# Changing a nanobody against a Streptomyces N-acetyltransferase

The target is an N-acetyltransferase from Streptomyces, possibly a single domain of the protein. Its binding site spans several strands and the neighbouring loops and helices, and includes the tryptophan that ends the chain.

Target sequence: MSDIEIRDERDKGLLVACAAGEPEGAVFGYIQYFVLDKPERALVPVHTVVQPQHEGKGIAGSLARELYAIAARESIAVAPLCPFVVEWAARHPGEAPVALPELMDAAQRALADDPAKW

Starting nanobody: EVQLVESGGGLVQPGGSLRLSCAASGFTLSGANMSWVRQAPGKGLEWIGTIYTGDNILYNPSLKSLVTISRDNSKNTLYLQMNSLRAEDTATYYCAAKIVLVEGSSVTPKAYWGQGTTVTVSS

Backbone model:
Amino acid sequence: MSDIEIRDERDKGLLVACAAGEPEGAVFGYIQYFVLDKPERALVPVHTVVQPQHEGKGIAGSLARELYAIAARESIAVAPLCPFVVEWAARHPGEAPVALPELMDAAQRALADDPAKW
Amino acid sequence: EVQLVESGGGLVQPGGSLRLSCAASGFTLSGANMSWVRQAPGKGLEWIGTIYTGDNILYNPSLKSLVTISRDNSKNTLYLQMNSLRAEDTATYYCAAKIVLVEGSSVTPKAYWGQGTTVTVSS
Repeated sequence: MSDIEIRDERDKGLLVACAAGEPEGAVFGYIQYFVLDKPERALVPVHTVVQPQHEGKGIAGSLARELYAIAARESIAVAPLCPFVVEWAARHPGEAPVALPELMDAAQRALADDPAKW
Repeated sequence: EVQLVESGGGLVQPGGSLRLSCAASGFTLSGANMSWVRQAPGKGLEWIGTIYTGDNILYNPSLKSLVTISRDNSKNTLYLQMNSLRAEDTATYYCAAKIVLVEGSSVTPKAYWGQGTTVTVSS
């Protein structure tokens, strides 16, 4: 049984990993992302952070897996700009559908056109 | 108190190069996502690029060949190197920081902006 809980703070653009069963539990790490609406709806991870004291526990991998799981449940795509998520997706093709090139281009353009997404 | 102070702006001839600096105080620069943004006269904000914690850099694709973002953590300073400058690069250039505060179970993103430095590209 996992001792981490992952929560999606969509309004902040953060997917947060913390201690399971503790609403006041310490944050282990997070993925920073934004939502893209065109050409299709997608989650766009831009940065992955694991707190130093929690490194080596598979936190970043668990976050990437949950990001793709959330997208699958919502029937939307993932267009990763974050190097960790790109590498994780490459190692887990059965869990991480490949984003089409035009979606990846749109994700980069959306970031460029709205600095608040950075 | 968080402060970002840009410097290095001024008048430059077309084809020239310029390096802008952003001195940060009140936080450790390596612990923040740091961005350069510009605003040409009468135009909206245009994102140049962001260097994230861990030193991954994303650039605006239309500017990627013209600019280089770097930082010197020992000086707590962010840099923007610009080359082959043109009149359309005339703008106020801003440094921005995003800090994700982690306090217990809470995560809070906070954004901070400098006052900008003006670059004028004119013959």

All structures and shifts in binding are computed, and none is confirmed by measurement. Numbering is sequential along each chain and follows no antibody scheme. Each round changes the running best binder, initially the starting nanobody.

1. Binder Asn56 in CDR2 rests on target Pro83, while Val107 in CDR3 lies against target Leu14, Val16 and Val27. Should Asn56Lys and Val107Tyr go into affinity maturation?

Prediction: No; they seem to undermine binding greatly, and neither is kept. The lysine forms a salt bridge with target Glu87 and the tyrosine reaches target Tyr30, but backbone hydrogen bonds from CDR3 to target Lys12 and Arg7 disappear. The bulky ring may displace the loop.

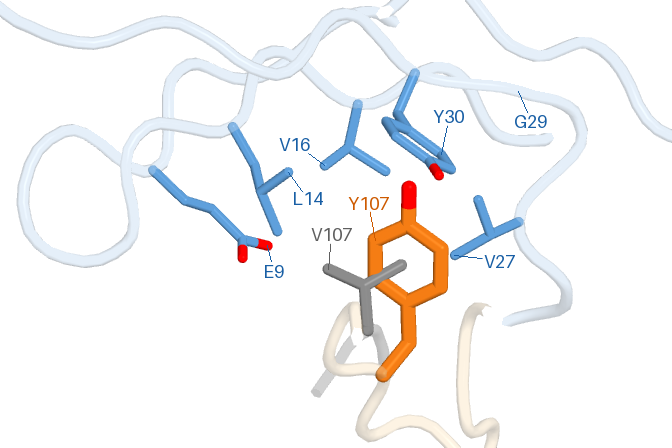
Binder change Val107Tyr, with the old side chain gray, the new one orange, and target residues including Leu14, Val16, Val27 and Tyr30 blue. In every panel, a dashed line is a polar contact in that particular model; only those that persist from model to model count as bonds in the text.

2. In CDR2, Tyr52 presses against target Val46 and His47, and Leu58 grazes target Leu81 and Leu111. Is the interaction likely to be reinforced by Tyr52Arg and Leu58Asp?

Prediction: No, it is likely undermined severely, so the running best stands. The arginine only brushes the target and the aspartate makes no lasting contact. Charged side chains probably suit this largely hydrophobic patch poorly.

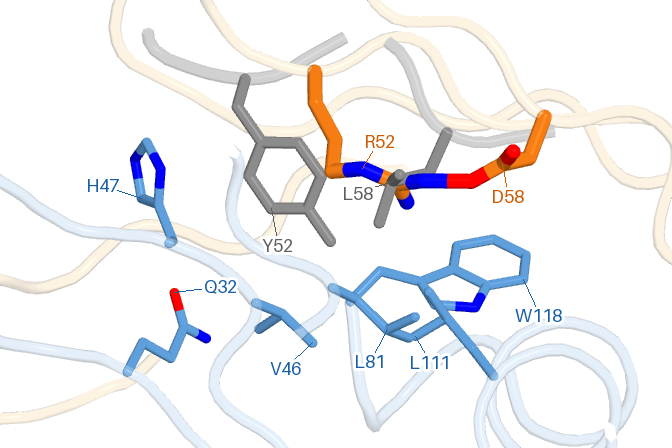
Tyr52Arg and Leu58Asp beside target Val46, His47, Leu81 and Leu111.

3. Binder Asn33 in CDR1 hydrogen-bonds to target Gln32, and Thr53 in CDR2 bonds to target His47 through backbone and side chain. True or false: Asn33Gln with Thr53Tyr makes a weaker binder?

Prediction: True, it becomes much weaker, and the pair is dropped. Both new residues lean on target His47, and the glutamine also meets target Trp118, but the hydrogen bonds are gone. Longer side chains may fit these close quarters badly.

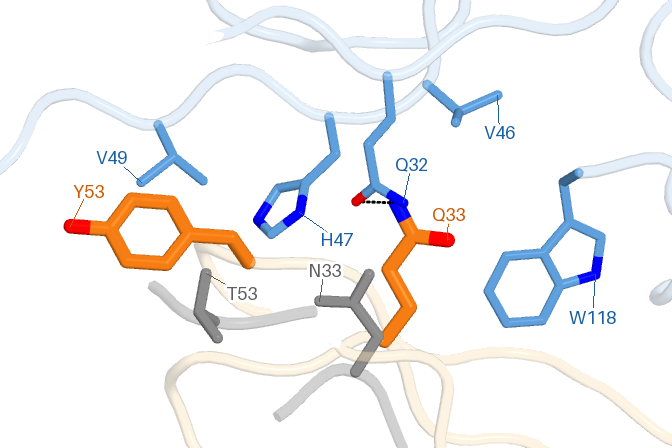
Asn33Gln and Thr53Tyr near target Gln32, His47 and Trp118.

4. Binder Ser35 in CDR1 touches target Trp118, and binder Thr53 bonds to target His47. Will the target be bound less tightly after Ser35Tyr and Thr53Leu?

Prediction: Yes, far less tightly, and neither change stays. The leucine gives up target His47 for Val49. The tyrosine still meets target Trp118, which gains binder Val37 and Leu45 as neighbours but loses binder Lys98. Crowding at the tryptophan and lost polar bonding could both contribute.

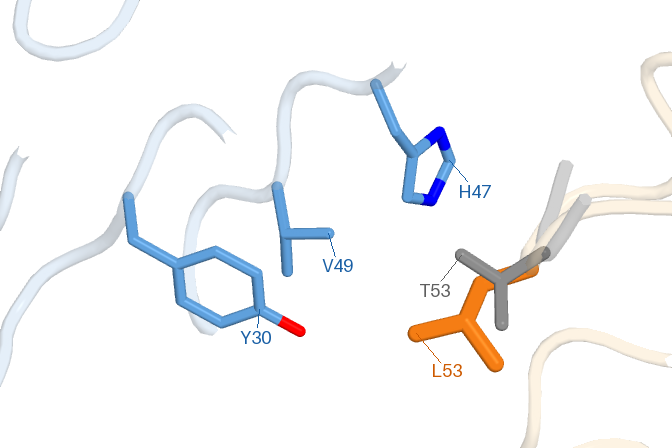
Thr53Leu with target Tyr30, His47 and Val49.

5. Binder Asn33 bonds to target Gln32, and binder Ser35 sits against target Trp118. Is binding lost with Asn33Glu and Ser35Leu?

Prediction: Yes, binding declines sharply, and the pair is discarded. The variant cannot be placed reliably on the target, so its contacts offer no explanation.

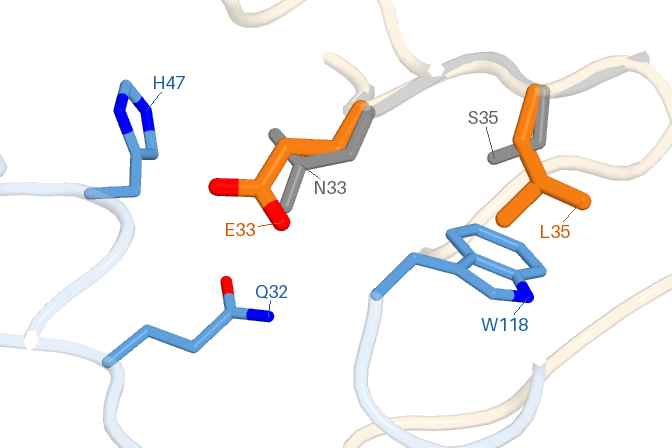
Asn33Glu and Ser35Leu laid onto the earlier design's pose, near target Gln32, His47 and Trp118.

6. In CDR3, Gly104 skims target Gly25, Ala26 and Val27, and Ser106 lightly touches target Arg7 and Val27. Should Gly104Ala and Ser106Ile be taken forward?

Prediction: No; they seem to undermine binding. Backbone hydrogen bonds form with target Gly25 and Val27, yet the isoleucine finds no steady partner and binder Pro109 leaves target Lys12. An exposed hydrophobic side chain may be unhelpful, though the contacts do not settle the cause.

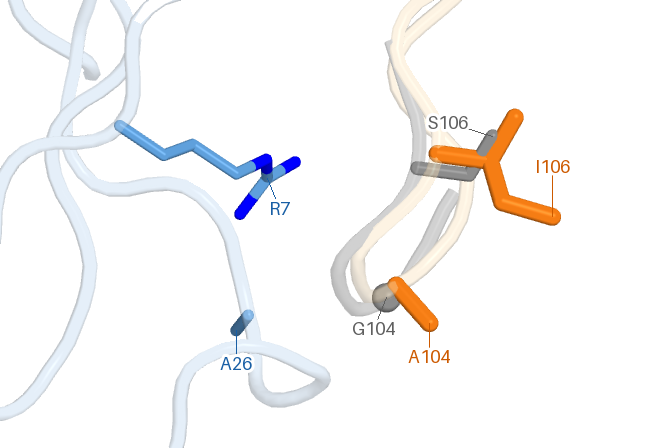
Gly104Ala and Ser106Ile alongside target Arg7 and Ala26.

7. Binder Tyr52 lies on target Val46 and His47, and Pro109 in CDR3 rests on target Lys12. Are Tyr52Asn and Pro109Glu likely to reinforce the interaction?

Prediction: No, it is likely left about as is, and the running best is unchanged. The asparagine hydrogen-bonds to target His47, while the glutamate just reaches target Gln32. Binder Asn33 and Thr53 lose their side-chain hydrogen bonds; the new bond and added packing by binder Val37 and Leu58 may compensate.

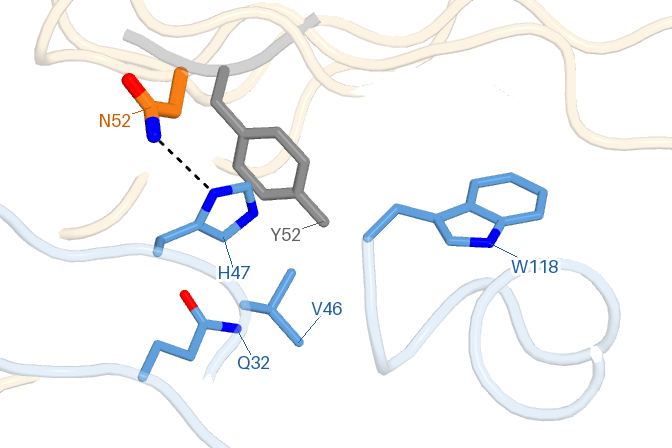
Tyr52Asn among target Gln32, Val46, His47 and Trp118.

8. Binder Asn33 bonds to target Gln32, and Val102 in CDR3 touches target Val27. True or false: Asn33Tyr with Val102Thr weakens the binder?

Prediction: True, it becomes far weaker, and both are set aside. The tyrosine packs widely and bonds to the backbone of target Thr48, and the threonine bonds to target Gln51. However, hydrogen bonds to target Gln32, His47 and Lys12 are lost, suggesting that making room for the ring disturbs the wider fit.

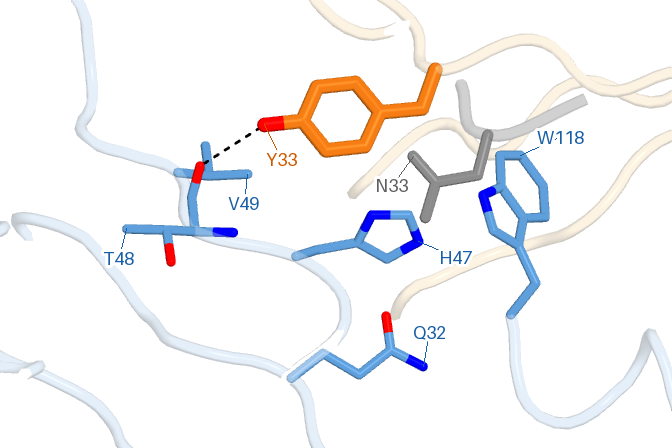
Asn33Tyr beside target Gln32, His47, Thr48, Val49 and Trp118.

9. Binder Asn56 contacts target Pro83, and binder Val102 contacts target Val27. Will the target be held less tightly after Asn56His and Val102Ile?

Prediction: No, more tightly, and this becomes the running best. The histidine keeps target Pro83, adds His47 and hydrogen-bonds to the backbone of target Val46. The isoleucine spans target Val27 and Gln51. Each seems to extend its reach while preserving the old contact, though their contributions cannot be separated here.

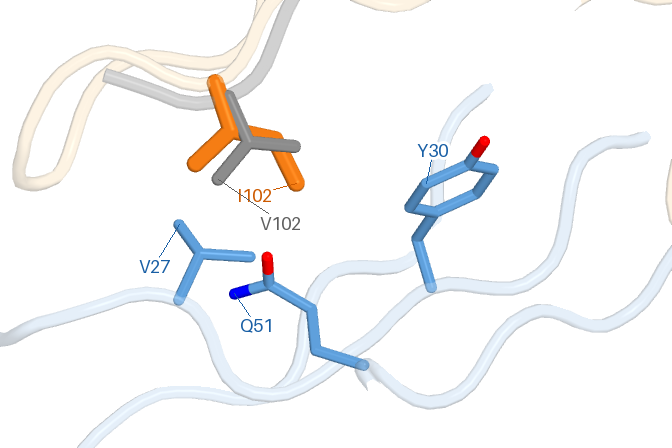
Val102Ile with target Val27, Tyr30 and Gln51.

10. In CDR3, Val100 lies against target Tyr30, while binder Ala111 has no stable target contact. Is binding lost with Val100Ile and Ala111Asp?

Prediction: No, it is gained, and both join the running best. The isoleucine stays on target Tyr30 and the aspartate still has no steady partner. Binder Leu58 settles on target Leu111, while binder Lys98 loses its bond to the backbone of target Ala116. Fuller hydrophobic packing may help, but the contacts do not clearly explain the gain.

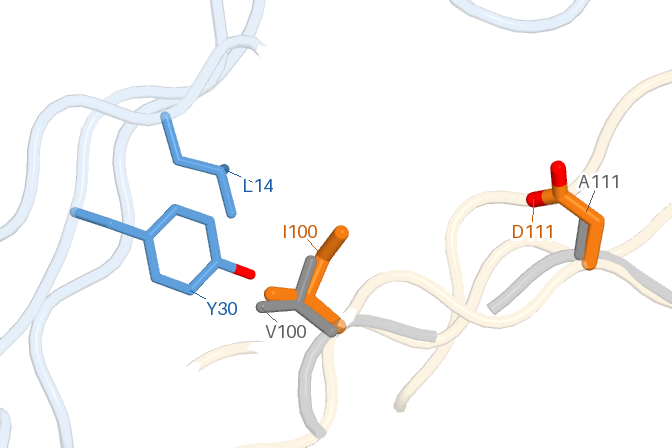
Val100Ile and Ala111Asp, shown with target Leu14 and Tyr30.

11. Binder Ile102 now touches target Val27, Tyr30 and Gln51. Ser105 in CDR3 rests on target Glu24, its backbone bonded to target Arg7. Do Ile102Arg and Ser105Tyr belong in affinity maturation?

Prediction: No; they seem to weaken binding and are left out. The tyrosine adds target Pro23, but the arginine misses target Tyr30, and a backbone bond between binder Gly104 and target Val27 breaks. A flexible, charged side chain probably fills this spot less well than isoleucine.

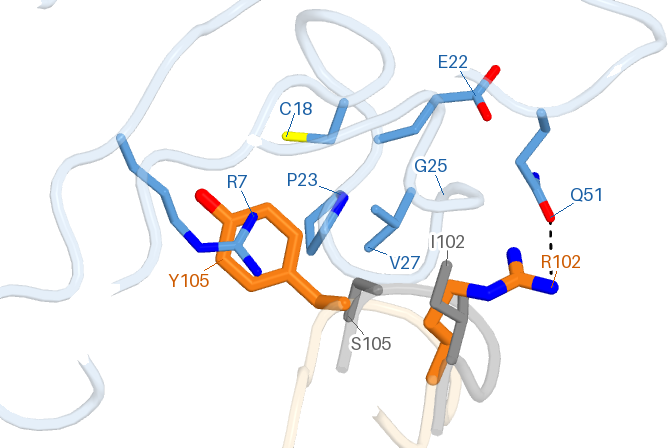
Ile102Arg and Ser105Tyr near target Arg7, Pro23, Val27 and Gln51.

12. Binder Gly104 pairs with the backbone of target Val27, and binder Ser105 contacts target Arg7 and Glu24. Is the interaction likely to be reinforced by Gly104Thr and Ser105Tyr?

Prediction: No, it likely stays much the same, and the pair is not adopted. The backbone bonds persist and the tyrosine lies along target Glu24, Gly25 and Ala26. This stretch may depend more on its backbone than on added side-chain contact.

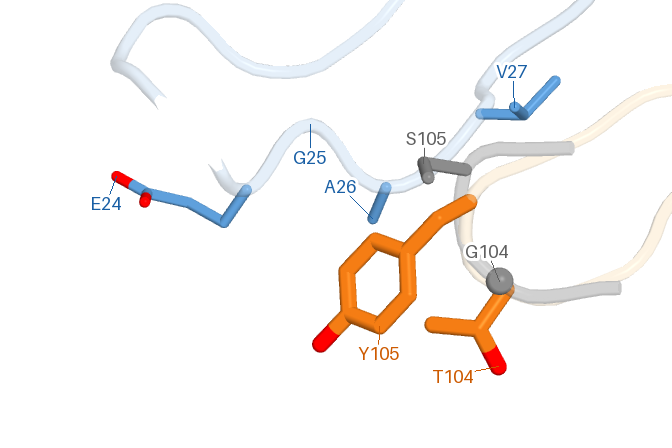
Gly104Thr and Ser105Tyr beside target Glu24, Gly25, Ala26 and Val27.

13. Binder Thr53 hydrogen-bonds to target His47, and binder Ser105 meets target Arg7 and Glu24. True or false: Thr53Asn with Ser105Gln gives a weaker binder?

Prediction: True, it becomes weaker, so the running best stands. The asparagine scarcely reaches target His47. The glutamine keeps the bond to target Arg7 but shifts to Pro23, and binder Gly104 loses its backbone pairing. Polarity alone apparently cannot replace threonine's geometry, although either change could be responsible.

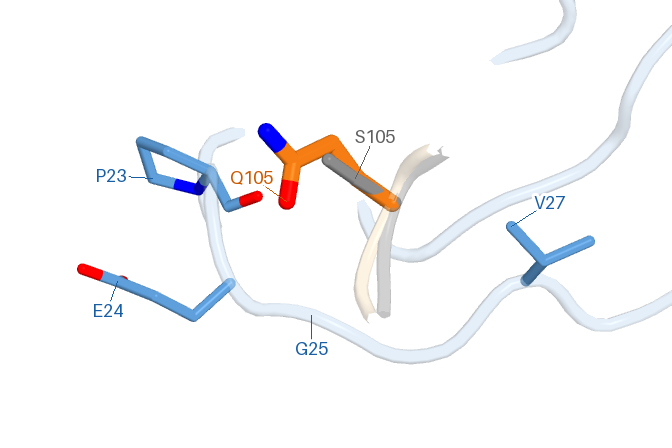
Ser105Gln with target Pro23, Glu24, Gly25 and Val27.

14. Binder Leu58 nestles among target Val46, Leu81 and Leu111, and binder Ile102 touches target Val27, Tyr30 and Gln51. Will the target be bound less tightly after Leu58Phe and Ile102Val?

Prediction: Yes, less tightly, and neither is kept. The phenylalanine has the same partners as the leucine, but the valine retains only target Val27. Binder Pro61 and Trp113 also lose contact with target Gln108 and Trp118, respectively. Valine's shorter reach is a plausible cause, and the larger ring may contribute.

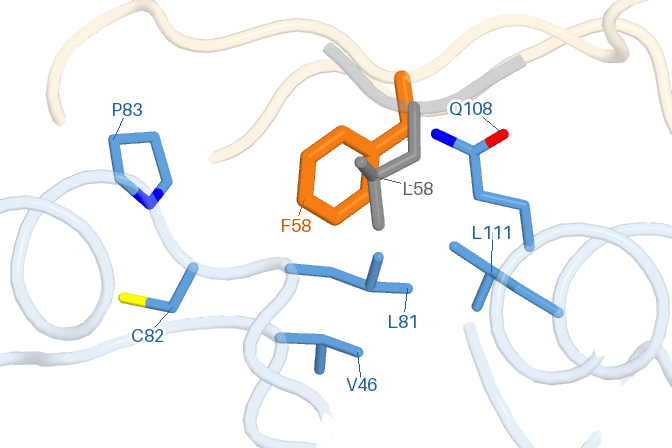
Leu58Phe among target Val46, Leu81, Gln108 and Leu111.

15. Binder Tyr52 covers target Val46 and His47 and bonds to the backbone of target Trp118. Binder Leu58 meets target Val46, Leu81 and Leu111. Is binding lost with Tyr52Thr and Leu58Gly?

Prediction: Yes, it declines steeply, and the pair is dropped. The threonine touches target His47 and Trp118, the glycine leaves the hydrophobic patch, and binder His56 loses its bond to target Val46. Removing so much side chain probably leaves CDR2 poorly supported.

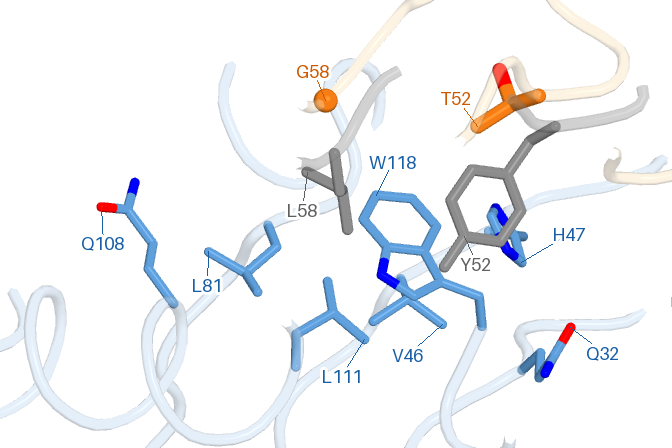
Tyr52Thr and Leu58Gly near target Val46, His47, Leu81, Leu111 and Trp118.

16. In CDR1, Leu29 makes no lasting target contact, and Ser35 now only brushes target Trp118. Should Leu29Phe and Ser35Val go into affinity maturation?

Prediction: Yes; they seem to boost binding, and both enter the running best. The valine and binder Leu45 pack against target Trp118, and binder Thr50 bonds to its backbone. A compact hydrophobic residue may fit where tyrosine and leucine are too large. The phenylalanine has no steady target contact, but could help indirectly.

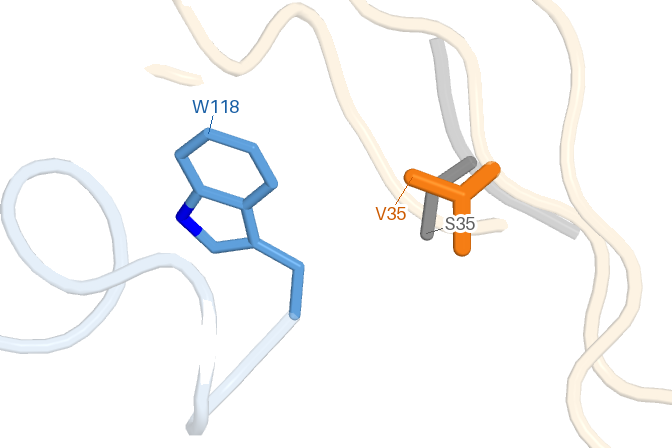
Ser35Val next to target Trp118.

17. Thr50 in CDR2 bonds to the backbone of target Trp118, and binder Pro109 rests on target Lys12. Are Thr50Val and Pro109Phe likely to reinforce the interaction?

Prediction: No, they likely undermine it greatly, and are not retained. The valine, lacking a hydroxyl, loses the hydrogen bond. The phenylalanine moves onto target Leu14 and Gln32, and binder Asn33 loses its bond to the latter. Both the missing hydroxyl and the intruding ring may matter.

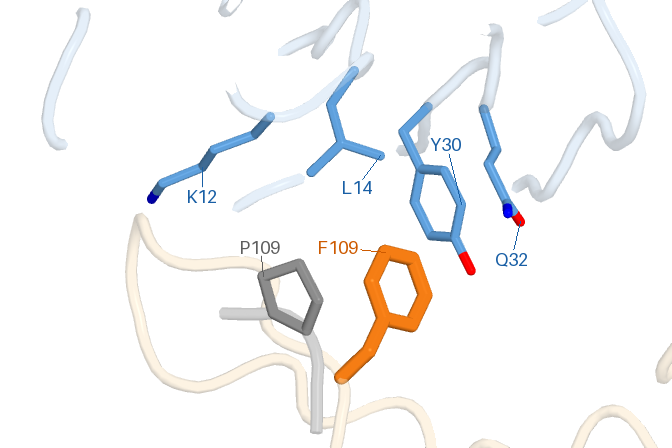
Pro109Phe with target Lys12, Leu14, Tyr30 and Gln32.

18. Binder Leu58 contacts target Val46, Leu81 and Leu111, and binder Ile100 lies across target Leu14, Tyr30 and Gln32. True or false: Leu58Lys with Ile100Met makes a weaker binder?

Prediction: True, much weaker, and neither is kept. The lysine bonds to the backbone of target Leu81 but leaves Val46, while the methionine and binder Asn33 lose their contacts with target Gln32. Charge in a hydrophobic patch and the loss of a branched side chain are plausible costs.

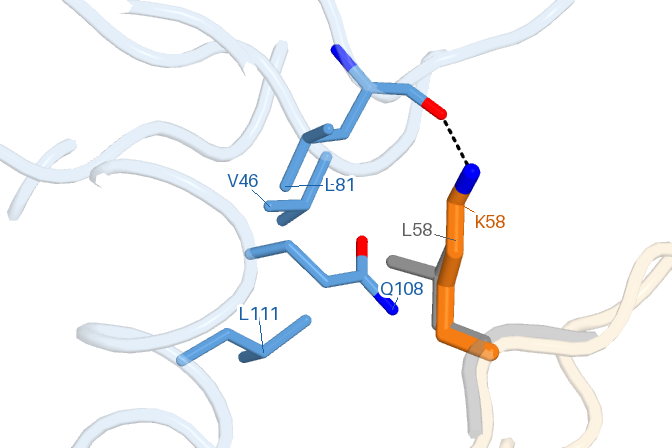
Leu58Lys among target Val46, Leu81, Gln108 and Leu111.

The best design overall comes from round 16 and carries Leu29Phe, Ser35Val, Asn56His, Val100Ile, Val102Ile and Ala111Asp. It is predicted to bind far better than the starting nanobody, and its interface is modelled with confidence.

Final sequence: EVQLVESGGGLVQPGGSLRLSCAASGFTFSGANMVWVRQAPGKGLEWIGTIYTGDHILYNPSLKSLVTISRDNSKNTLYLQMNSLRAEDTATYYCAAKIILIEGSSVTPKDYWGQGTTVTVSS

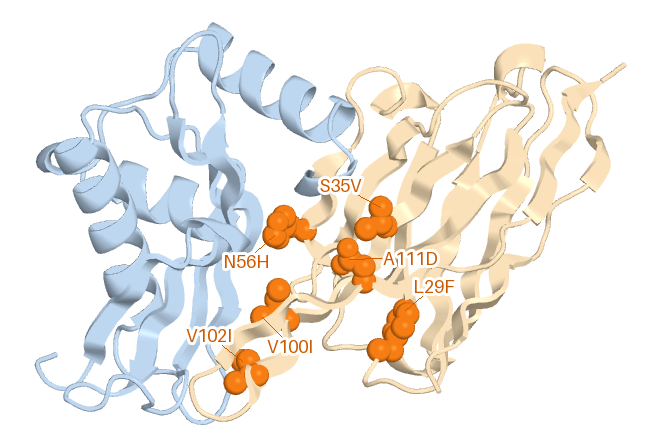
The whole final complex, with the target pale blue, the binder pale orange and side chains that differ from the start as orange spheres.

The predictions favor a binder that covers this target's hydrophobic surfaces with closely fitting side chains. Binder Val35, Val37, Leu45, Trp47 and Lys98 surround target Trp118, and binder Leu58 sits among target Val46, Leu81 and Leu111. In CDR3, branched Ile100, Ile102 and Val107 cover target Leu14, Val16, Val27 and Tyr30.

They also favor short polar residues at binder Asn33, Thr50 and Thr53, a histidine at 56 that both packs and hydrogen-bonds, and a CDR3 backbone able to bond to target Arg7, Lys12 and Val27. They disfavor longer residues at binder position 33, bulk at 35, 53 or 107, and charge or glycine at 58. Because the changes come in pairs, these preferences remain inferences, but added contacts often fail to improve predicted binding when established ones are lost.